# Reshaping a nanobody against a Flavobacterium host attachment protein

The target, a Flavobacterium host attachment protein or one domain of it: MKNWKKQTGVWIDSSEAVIITLFDGGENVTEIKSGIYYDDEIDKGASSRYGQEAHHYKYGKQNNNQLDHFLDNVISQVKESDELFIFGPAETKTKLHQKIYDEHLIDYRKLKSVQATNKMTPSEILANVKEFYKN

The starting binder, a nanobody: QVQLVESGGGLVQAGGSLRLSCAASGSISRIEVMGWYRQAPGKQREVVATSTRRGNPFYADSVKGRFTISRDNDKNTVDLQMNNLKPEDTADYYCRADVLDSGENINPYWGQGTQVTVSS

A model of the two together, with the target as the first chain:
């Protein structure tokens, strides 16, 4: 009989995800970049003298497709987890939750919580995941 | 502080129908997902059907075509219409809601369950 669970925490915002899986004897840390540019970065680039309006619309559409691909990549990394905890400072965590349910991608019993947090360093993220699964 | 209250369980003969209802109350900003799960004796709790806030349903393969989930976002209720019931549908049925609070956390809440017994 197995005596261990793969307990996973996902810190996520609109630009990246940090995925930490705890297991008997160790931990694994994976980082995934979304490649999504924020409106502020788009506006600064789009405030150049060319293509501002068309550039803004293109990035908007491209960011939606990239968001879906980003979330799919995150989900693919956690499909084998026994328990899942999602946290982060942006609405991206809520979109991940919604996609999991809408597309039936993960056993719903595994998802333990989705928590709003501030932006965190990698060491803070690891500590938060360990604290969540303590006991 | 969210409570889920189930109703509608009971004893029914195979081929019969039951309608389960679940109402959520308490400190609720909104409910992202509501659904029904079941647990037969000696087995793990399994998903039966879920509905997102936008009304996108999911059904377990074993109940597709026989069960229908419906949700009322204004009343924070979810119903499960169970038709053509089979003895293997016998279980405790639990309501679950994933509730968004004012701090933008999403946490699951469970009802205490309602028994469905399908006799042959």
């Amino acid at each position: 009989m197995k005596n261990w669970k793969k307990q996973t925490g996902v810190w996520i915002d609109s630009s990246e995800a940090v995925i930490i899986t705890l297991f008997d004897g160790g931990e694994n840390v994976t980082e995934i970049k979304s490649g999504i540019y924020y409106d502020d970065e788009i506006d600064k680039g789009a405030s150049s003298r060319y293509g501002q309006e068309a550039h803004h619309y293109k990035y908007g559409k491209q960011n939606n497709n990239q968001l879906d691909h980003f979330l799919d990549n995150v989900i693919s990394q956690v499909k084998e987890s026994d328990e899942l905890f999602i946290f982060g400072p942006a609405e991206t965590k809520t979109k991940l939750h919604q996609k999991i349910y809408d597309e039936h991608l993960i056993d719903y019993r595994k998802l333990k919580s989705v928590q709003a947090t501030n932006k965190m360093t990698p060491s803070e993220i690891l500590a938060n995941v360990k604290e969540f699964y303590k006991n | 502080q969210v409570q889920l209250v189930e109703s509608g369980g009971g004893l029914v003969q195979a081929g019969g129908s039951l309608r389960l209802s679940c109402a959520a109350s308490g400190s609720i900003s909104r409910i992202e997902v509501m659904g029904w799960y079941r647990q037969a004796p000696g087995k793990q709790r399994e998903v039966v059907a879920t509905s997102t806030r936008r009304g996108n349903p999911f059904y377990a393969d074993s109940v597709k075509g026989r069960f229908t989930i419906s949700r009322d976002n204004d009343k924070n209720t979810v119903d499960l219409q169970m038709n053509n019931l089979k003895p293997e549908d016998t279980a405790d049925y639990y309501c679950r809601a994933d509730v968004l609070d004012s701090g933008e956390n999403i946490n699951p809440y469970w009802g205490q369950g309602t028994q469905v017994t399908v006799s042959s």

The site spans a helical face and a neighbouring strand of the target. On the helical face, target H97, Y101 and Y108 meet the binder's framework and its variable loops (CDRs), while binder CDR3 runs along the strand from target S113 to A116. Residues are numbered sequentially along each chain, not by an antibody scheme. All structures and outcomes here come from computational predictions of the interface rather than from measurement.

## Trial 1: T50Y

Binder T50, in CDR2, rests against target Y108. Is there any binding benefit from T50Y?

Yes, a predicted benefit, and this becomes the working design. The tyrosine lies against target Y101 and H104 and hydrogen-bonds to the Y101 backbone. Elsewhere, binder R54 gains a hydrogen bond to target Q98, and binder E104 a salt bridge to target K93. The ring's longer reach may help in this setting, though those distant contacts could also contribute.

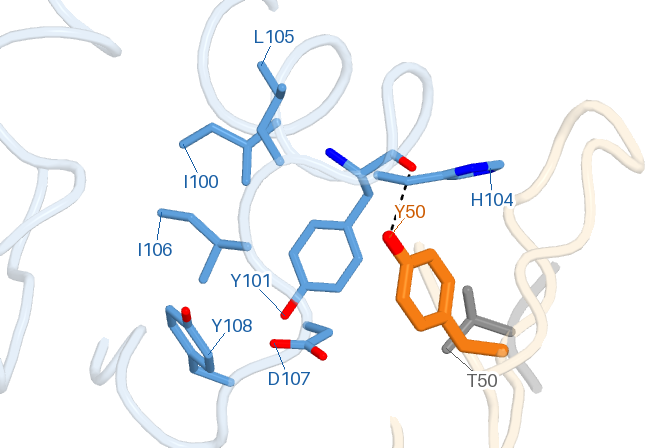
T50Y near target Y101, H104 and Y108, with the old side chain gray, the new one orange and target residues blue. These views use one predicted model apiece and draw its polar contacts as dashes; the description keeps to bonds found in a majority of the models.

## Trial 2: Y50F/D98E/N105H

Binder Y50 touches target Y101 and H104. In CDR3, binder D98 hydrogen-bonds to target H97 and Y101, while binder N105 touches target Q115 and bonds to the A116 backbone. Would Y50F/D98E/N105H be a step backward?

Yes, predicted binding worsens, and the changes are dropped. Binder F50 now touches target H104 and Y108, binder E98 shifts to target Y108, and binder H105 to target F132. The old residues' hydrogen bonds vanish, as do the links from binder Q44 and E104 to target R109 and K93. Losing polar contacts probably hurts, but no single change can be blamed.

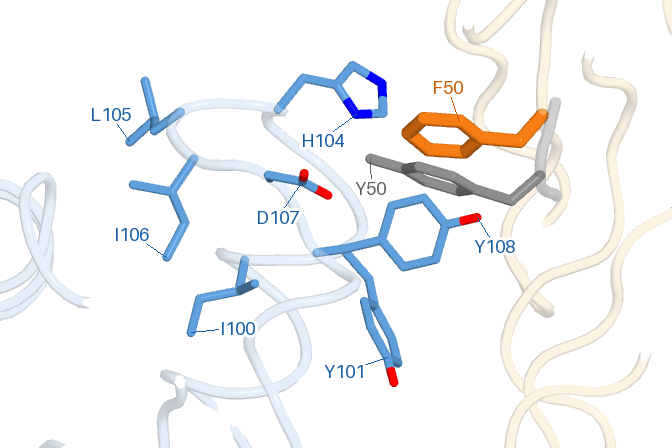
Y50F beside target Y101, H104 and Y108.

## Trial 3: N107Y

Binder N107, in CDR3, hydrogen-bonds to target S113. What does N107Y do to the strength of the complex?

Nothing notable in the prediction, so N107 stays. The tyrosine lies across target S113 and Q115, and binder Y50 picks up contact with target Y108. The added surface may offset the lost hydrogen bond.

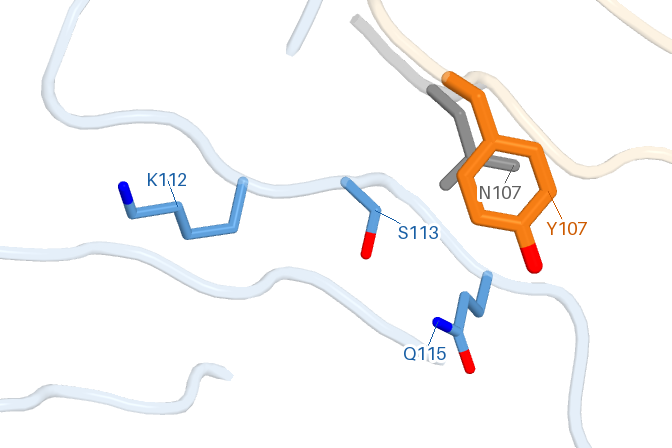
N107Y beside target K112, S113 and Q115.

## Trial 4: I106L

Binder I106, in CDR3, nestles against target H97 and V114, and its backbone hydrogen-bonds to that of V114. How, does I106L change binding?

It sharply erodes predicted binding, so I106 stays. Leucine keeps the same partners and the backbone bond, although binder E104 loses its salt bridge to target K93. The local contacts do not explain so large a drop. Isoleucine branches closer to the backbone and tends to favor extended chains, which may suit pairing with a strand.

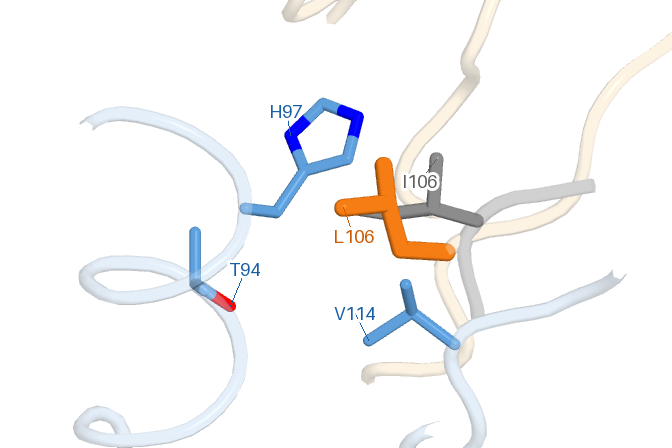
I106L beside target T94, H97 and V114.

## Trial 5: Y50A/T52M/G103N

Binder Y50 meets target Y101 and H104, and its CDR2 neighbour T52 touches target Y101 and hydrogen-bonds to D102. Binder G103, in CDR3, grazes target A116. Is Y50A/T52M/G103N better, worse or a tie?

Far worse, as computed, and it is set aside. Binder A50 only brushes target Y101 and Y108, binder M52 touches target Q98 and Y101 without the D102 bond, and binder N103 still grazes target A116. Binder R45 and V47 gain contacts, but R54 and E104 lose their polar links. A looser CDR2 fit is a plausible cause, though the changes are not separated.

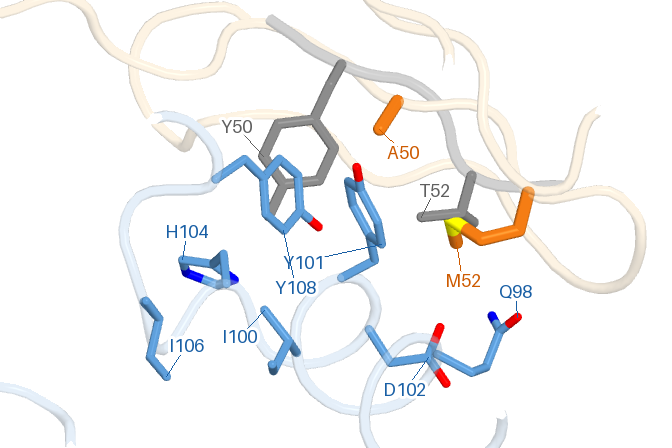
Y50A/T52M near target Q98, Y101, D102, H104 and Y108.

## Trial 6: V33Y/P57T/P108E

Binder V33, in CDR1, sits against target Y101. Binder P57, in CDR2, has no lasting partner, and binder P108, in CDR3, touches target K112. Will V33Y/P57T/P108E let the binder engage the target more strongly?

No, it is predicted to engage far less strongly, and the working design stands. Binder Y33 still meets target Y101, binder T57 skims target H104, and binder E108 holds no contact, despite a charge that could suit lysine. Binder T52 and N56 gain contacts with target D102. Crowding at binder position 33 or an unpaired charge at 108 might outweigh those gains.

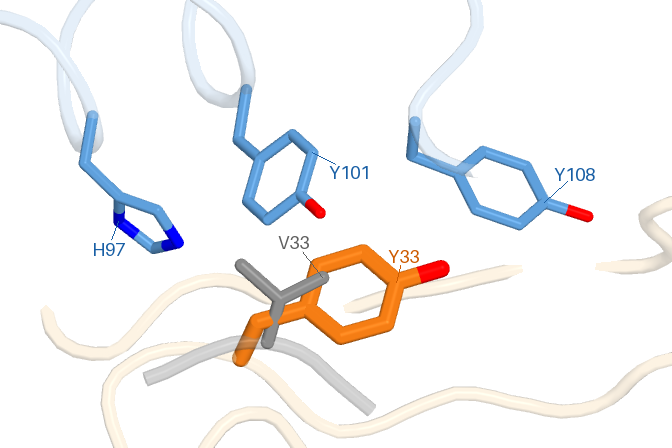
V33Y beside target H97, Y101 and Y108.

## Trial 7: V33K/F58Y/E104D

Binder V33 touches target Y101, binder F58 in CDR2 leans on target H104, and binder E104 in CDR3 pairs with target K93. Does V33K/F58Y/E104D bring any binding benefit?

None. It is a large predicted liability and is discarded. The binder cannot be placed reliably on the target, so contacts offer no explanation. A charge replacing valine or a shorter acid reaching for target K93 could be at fault.

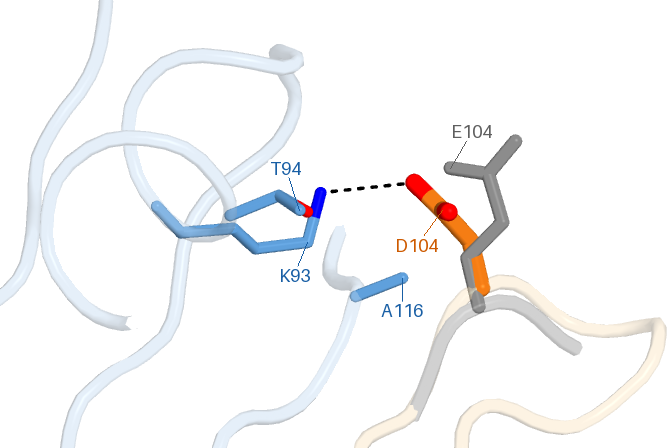
E104D with target K93, T94 and A116.

## Trial 8: N56G

Binder N56, in CDR2, has no consistent target contact in the working design. Would N56G be a step backward?

No, the prediction is more like standing still, and N56 stays. Glycine finds no partner either. Binder Q44 and R54 lose their hydrogen bonds to target R109 and Q98, which suggests that these bonds matter little here.

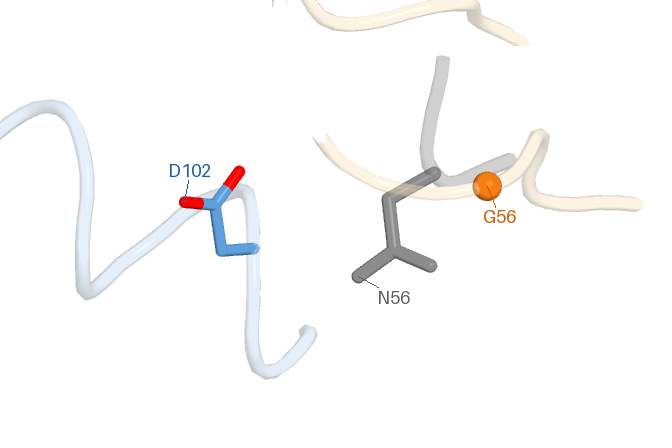
N56G near target D102.

## Trial 9: V33S/N105I/I106V

Binder V33 meets target Y101, binder N105 meets target Q115 and A116, and binder I106 meets target H97 and V114. What does V33S/N105I/I106V do to the strength of the complex?

It greatly weakens the modelled complex and is not kept. No trustworthy arrangement emerges, so any reason is tentative. Binder positions 33 and 106 both give up nonpolar bulk, and the isoleucine side chain at 105 cannot hydrogen-bond as asparagine does.

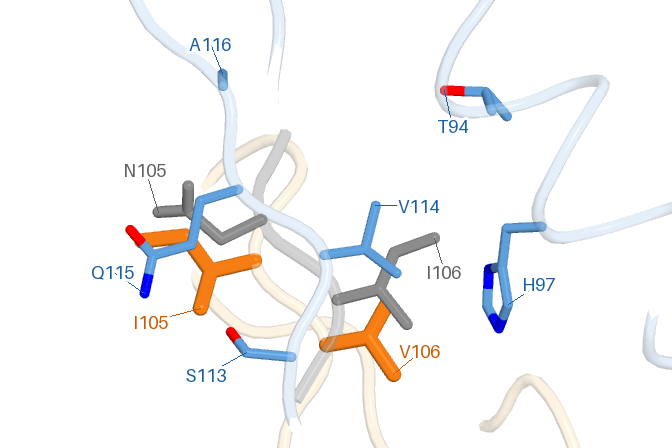
N105I/I106V with target H97, V114, Q115 and A116.

## Trial 10: P108F

Binder P108 rests on target K112, just before the strand. How does P108F change binding?

It greatly boosts predicted binding and joins the working design. Phenylalanine spreads over target L111, K112 and S113. Binder T52 gains contact with target D102, while binder R54 and N105 let go of target Q98 and Q115. The broad ring probably covers nonpolar surface that proline cannot reach.

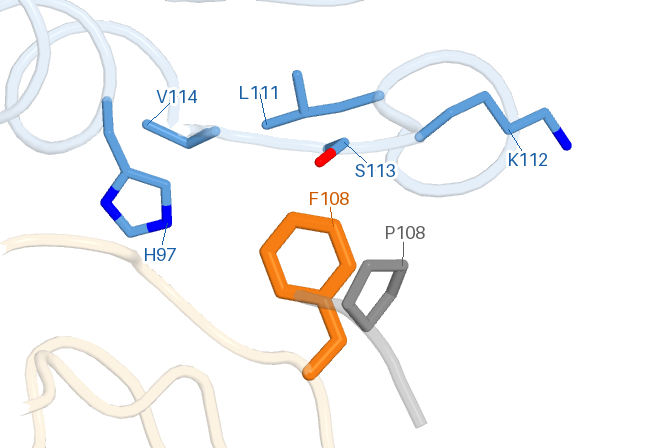
P108F beside target L111, K112 and S113.

## Trial 11: F108L

Binder F108 covers target L111, K112 and S113. Does F108L count as better, worse or a tie?

Much worse in the prediction, so F108 stays. Leucine reaches target L111 and K112 but not S113, and binder E32, R45 and T52 lose contacts elsewhere. Being hydrophobic seems insufficient here, and the ring's size or flatness probably matters.

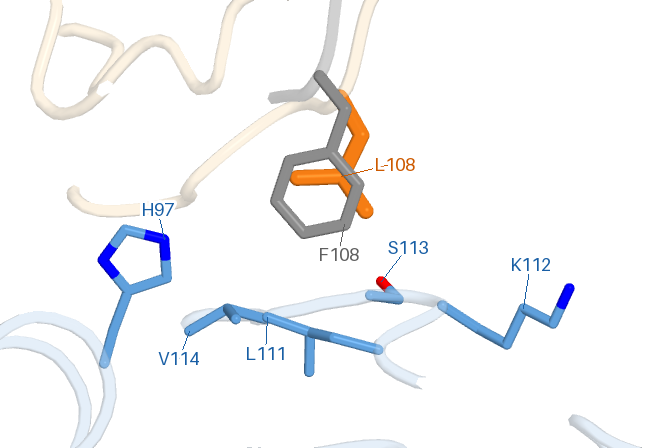
F108L beside target L111, K112 and S113.

## Trial 12: E32L/F58Y/D98N

Binder E32, in CDR1, touches target H97 and hydrogen-bonds to target Q98. Binder F58 leans on target H104, and binder D98 bonds to target H97 and Y101. Will E32L/F58Y/D98N let the binder engage more strongly?

Yes, more strongly as modelled, and all three changes enter the working design. Binder L32 lies against target H97 and Q98, binder Y58 adds a hydrogen bond to target H104, and binder N98 keeps the aspartate's bonds. Binder F108 slips off target S113. Removing negative charges may make this surface easier to bury, but this trial cannot divide the credit.

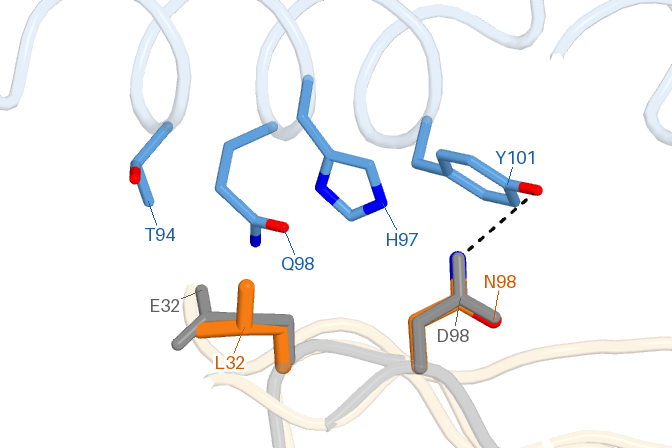
E32L/D98N near target T94, H97, Q98 and Y101.

## Trial 13: F108L

Binder F108 now touches target L111 and K112. Is there any binding benefit from F108L in this setting?

None. It is a predicted liability, and F108 remains. Leucine only skims those residues, binder R96 loses its hydrogen bond to target Y101, and the salt bridge to target K93 goes. Since the ring is favored even without touching target S113, its fit against target L111 and K112 probably counts.

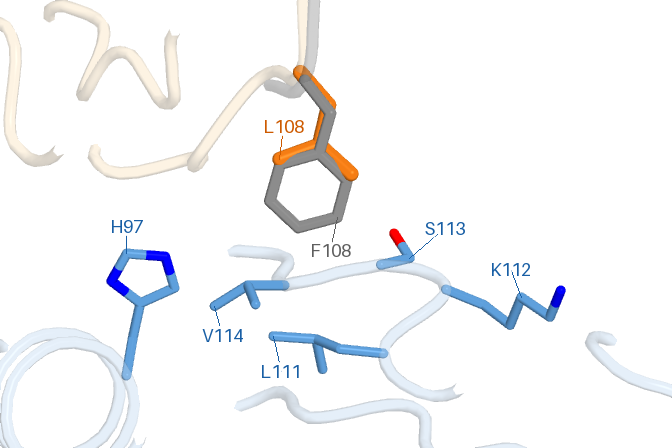
F108L with target H97, L111, K112 and V114.

## Trial 14: Y50T

Binder Y50 rests on target Y101 and hydrogen-bonds to its backbone and to target H104. Would Y50T, restoring the starting residue, be a step backward?

No, computed binding holds about level, and Y50 stays. Threonine makes no lasting contact and the salt bridge to target K93 disappears, so the contacts do not explain the tie. The changes adopted since trial 1 may have made the tyrosine less important.

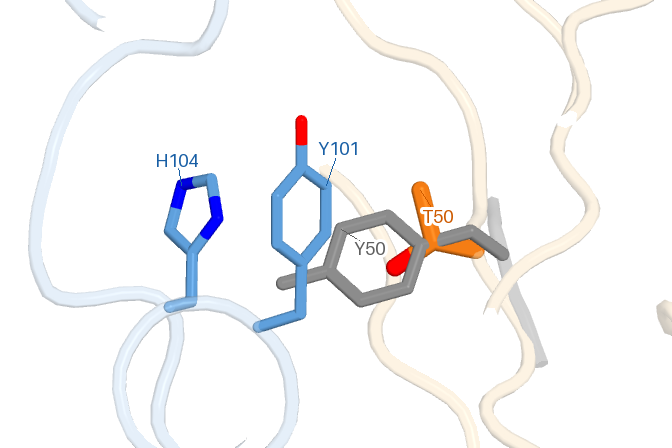
Y50T beside target Y101 and H104.

## Trial 15: Y58F

Binder Y58 both touches and hydrogen-bonds to target H104. What does Y58F do to the strength of the complex?

Nothing notable is predicted, and Y58 stays. Phenylalanine keeps the ring contact without the bond. The hydroxyl therefore seems dispensable, which points to E32L, D98N or both as the source of the gain in trial 12.

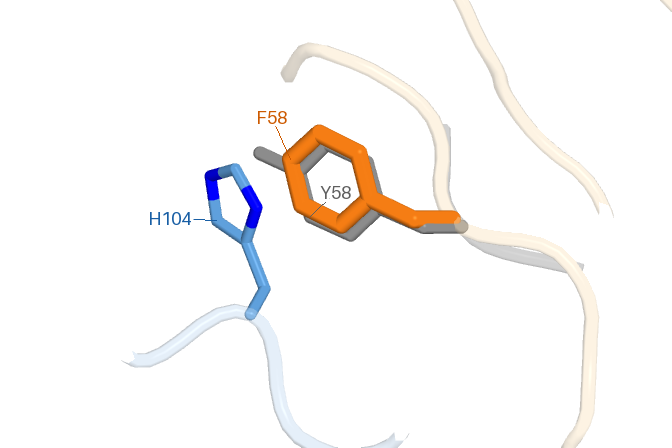
Y58F beside target H104.

## What this target wants from a binder

The best design carries E32L/T50Y/F58Y/D98N/P108F. It is predicted to bind far better than the start, with a confidently modelled interface.

Its sequence: QVQLVESGGGLVQAGGSLRLSCAASGSISRILVMGWYRQAPGKQREVVAYSTRRGNPYYADSVKGRFTISRDNDKNTVDLQMNNLKPEDTADYYCRANVLDSGENINFYWGQGTQVTVSS

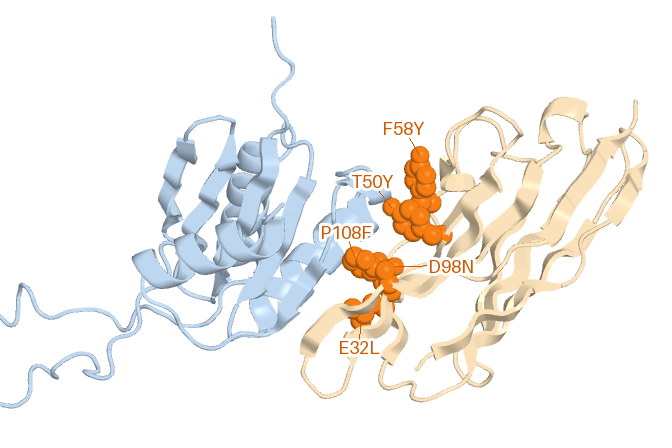
The whole final complex, with the target pale blue, the binder pale orange and side chains that differ from the start as orange spheres.

Along the strand, the predictions most clearly favor phenylalanine at binder position 108, against target L111 and K112, and isoleucine at binder 106, against target T94, H97 and V114. Binder N105 bonds to the target A116 backbone, and binder E104 pairs with target K93, although that salt bridge can be lost without a predicted penalty.

Around target H97, Q98 and Y101, they favor the uncharged combination of binder L32 for nonpolar contact and N98 for hydrogen bonding, never tested apart. Binder V33, T52 and R96 surround target Y101, and the binder's framework residues Y37, R45 and W110 meet target Y108. Either phenylalanine or tyrosine serves at binder 58, while tyrosine at binder 50 helps the starting design but later ties with threonine.

The predictions argue against leucine at binder 106 or 108, however conservative it looks. Variants that replace binder V33, or remove the side-chain hydrogen bonds at binder 52, 98 or 105, also fare poorly, but those warnings rest only on combined changes.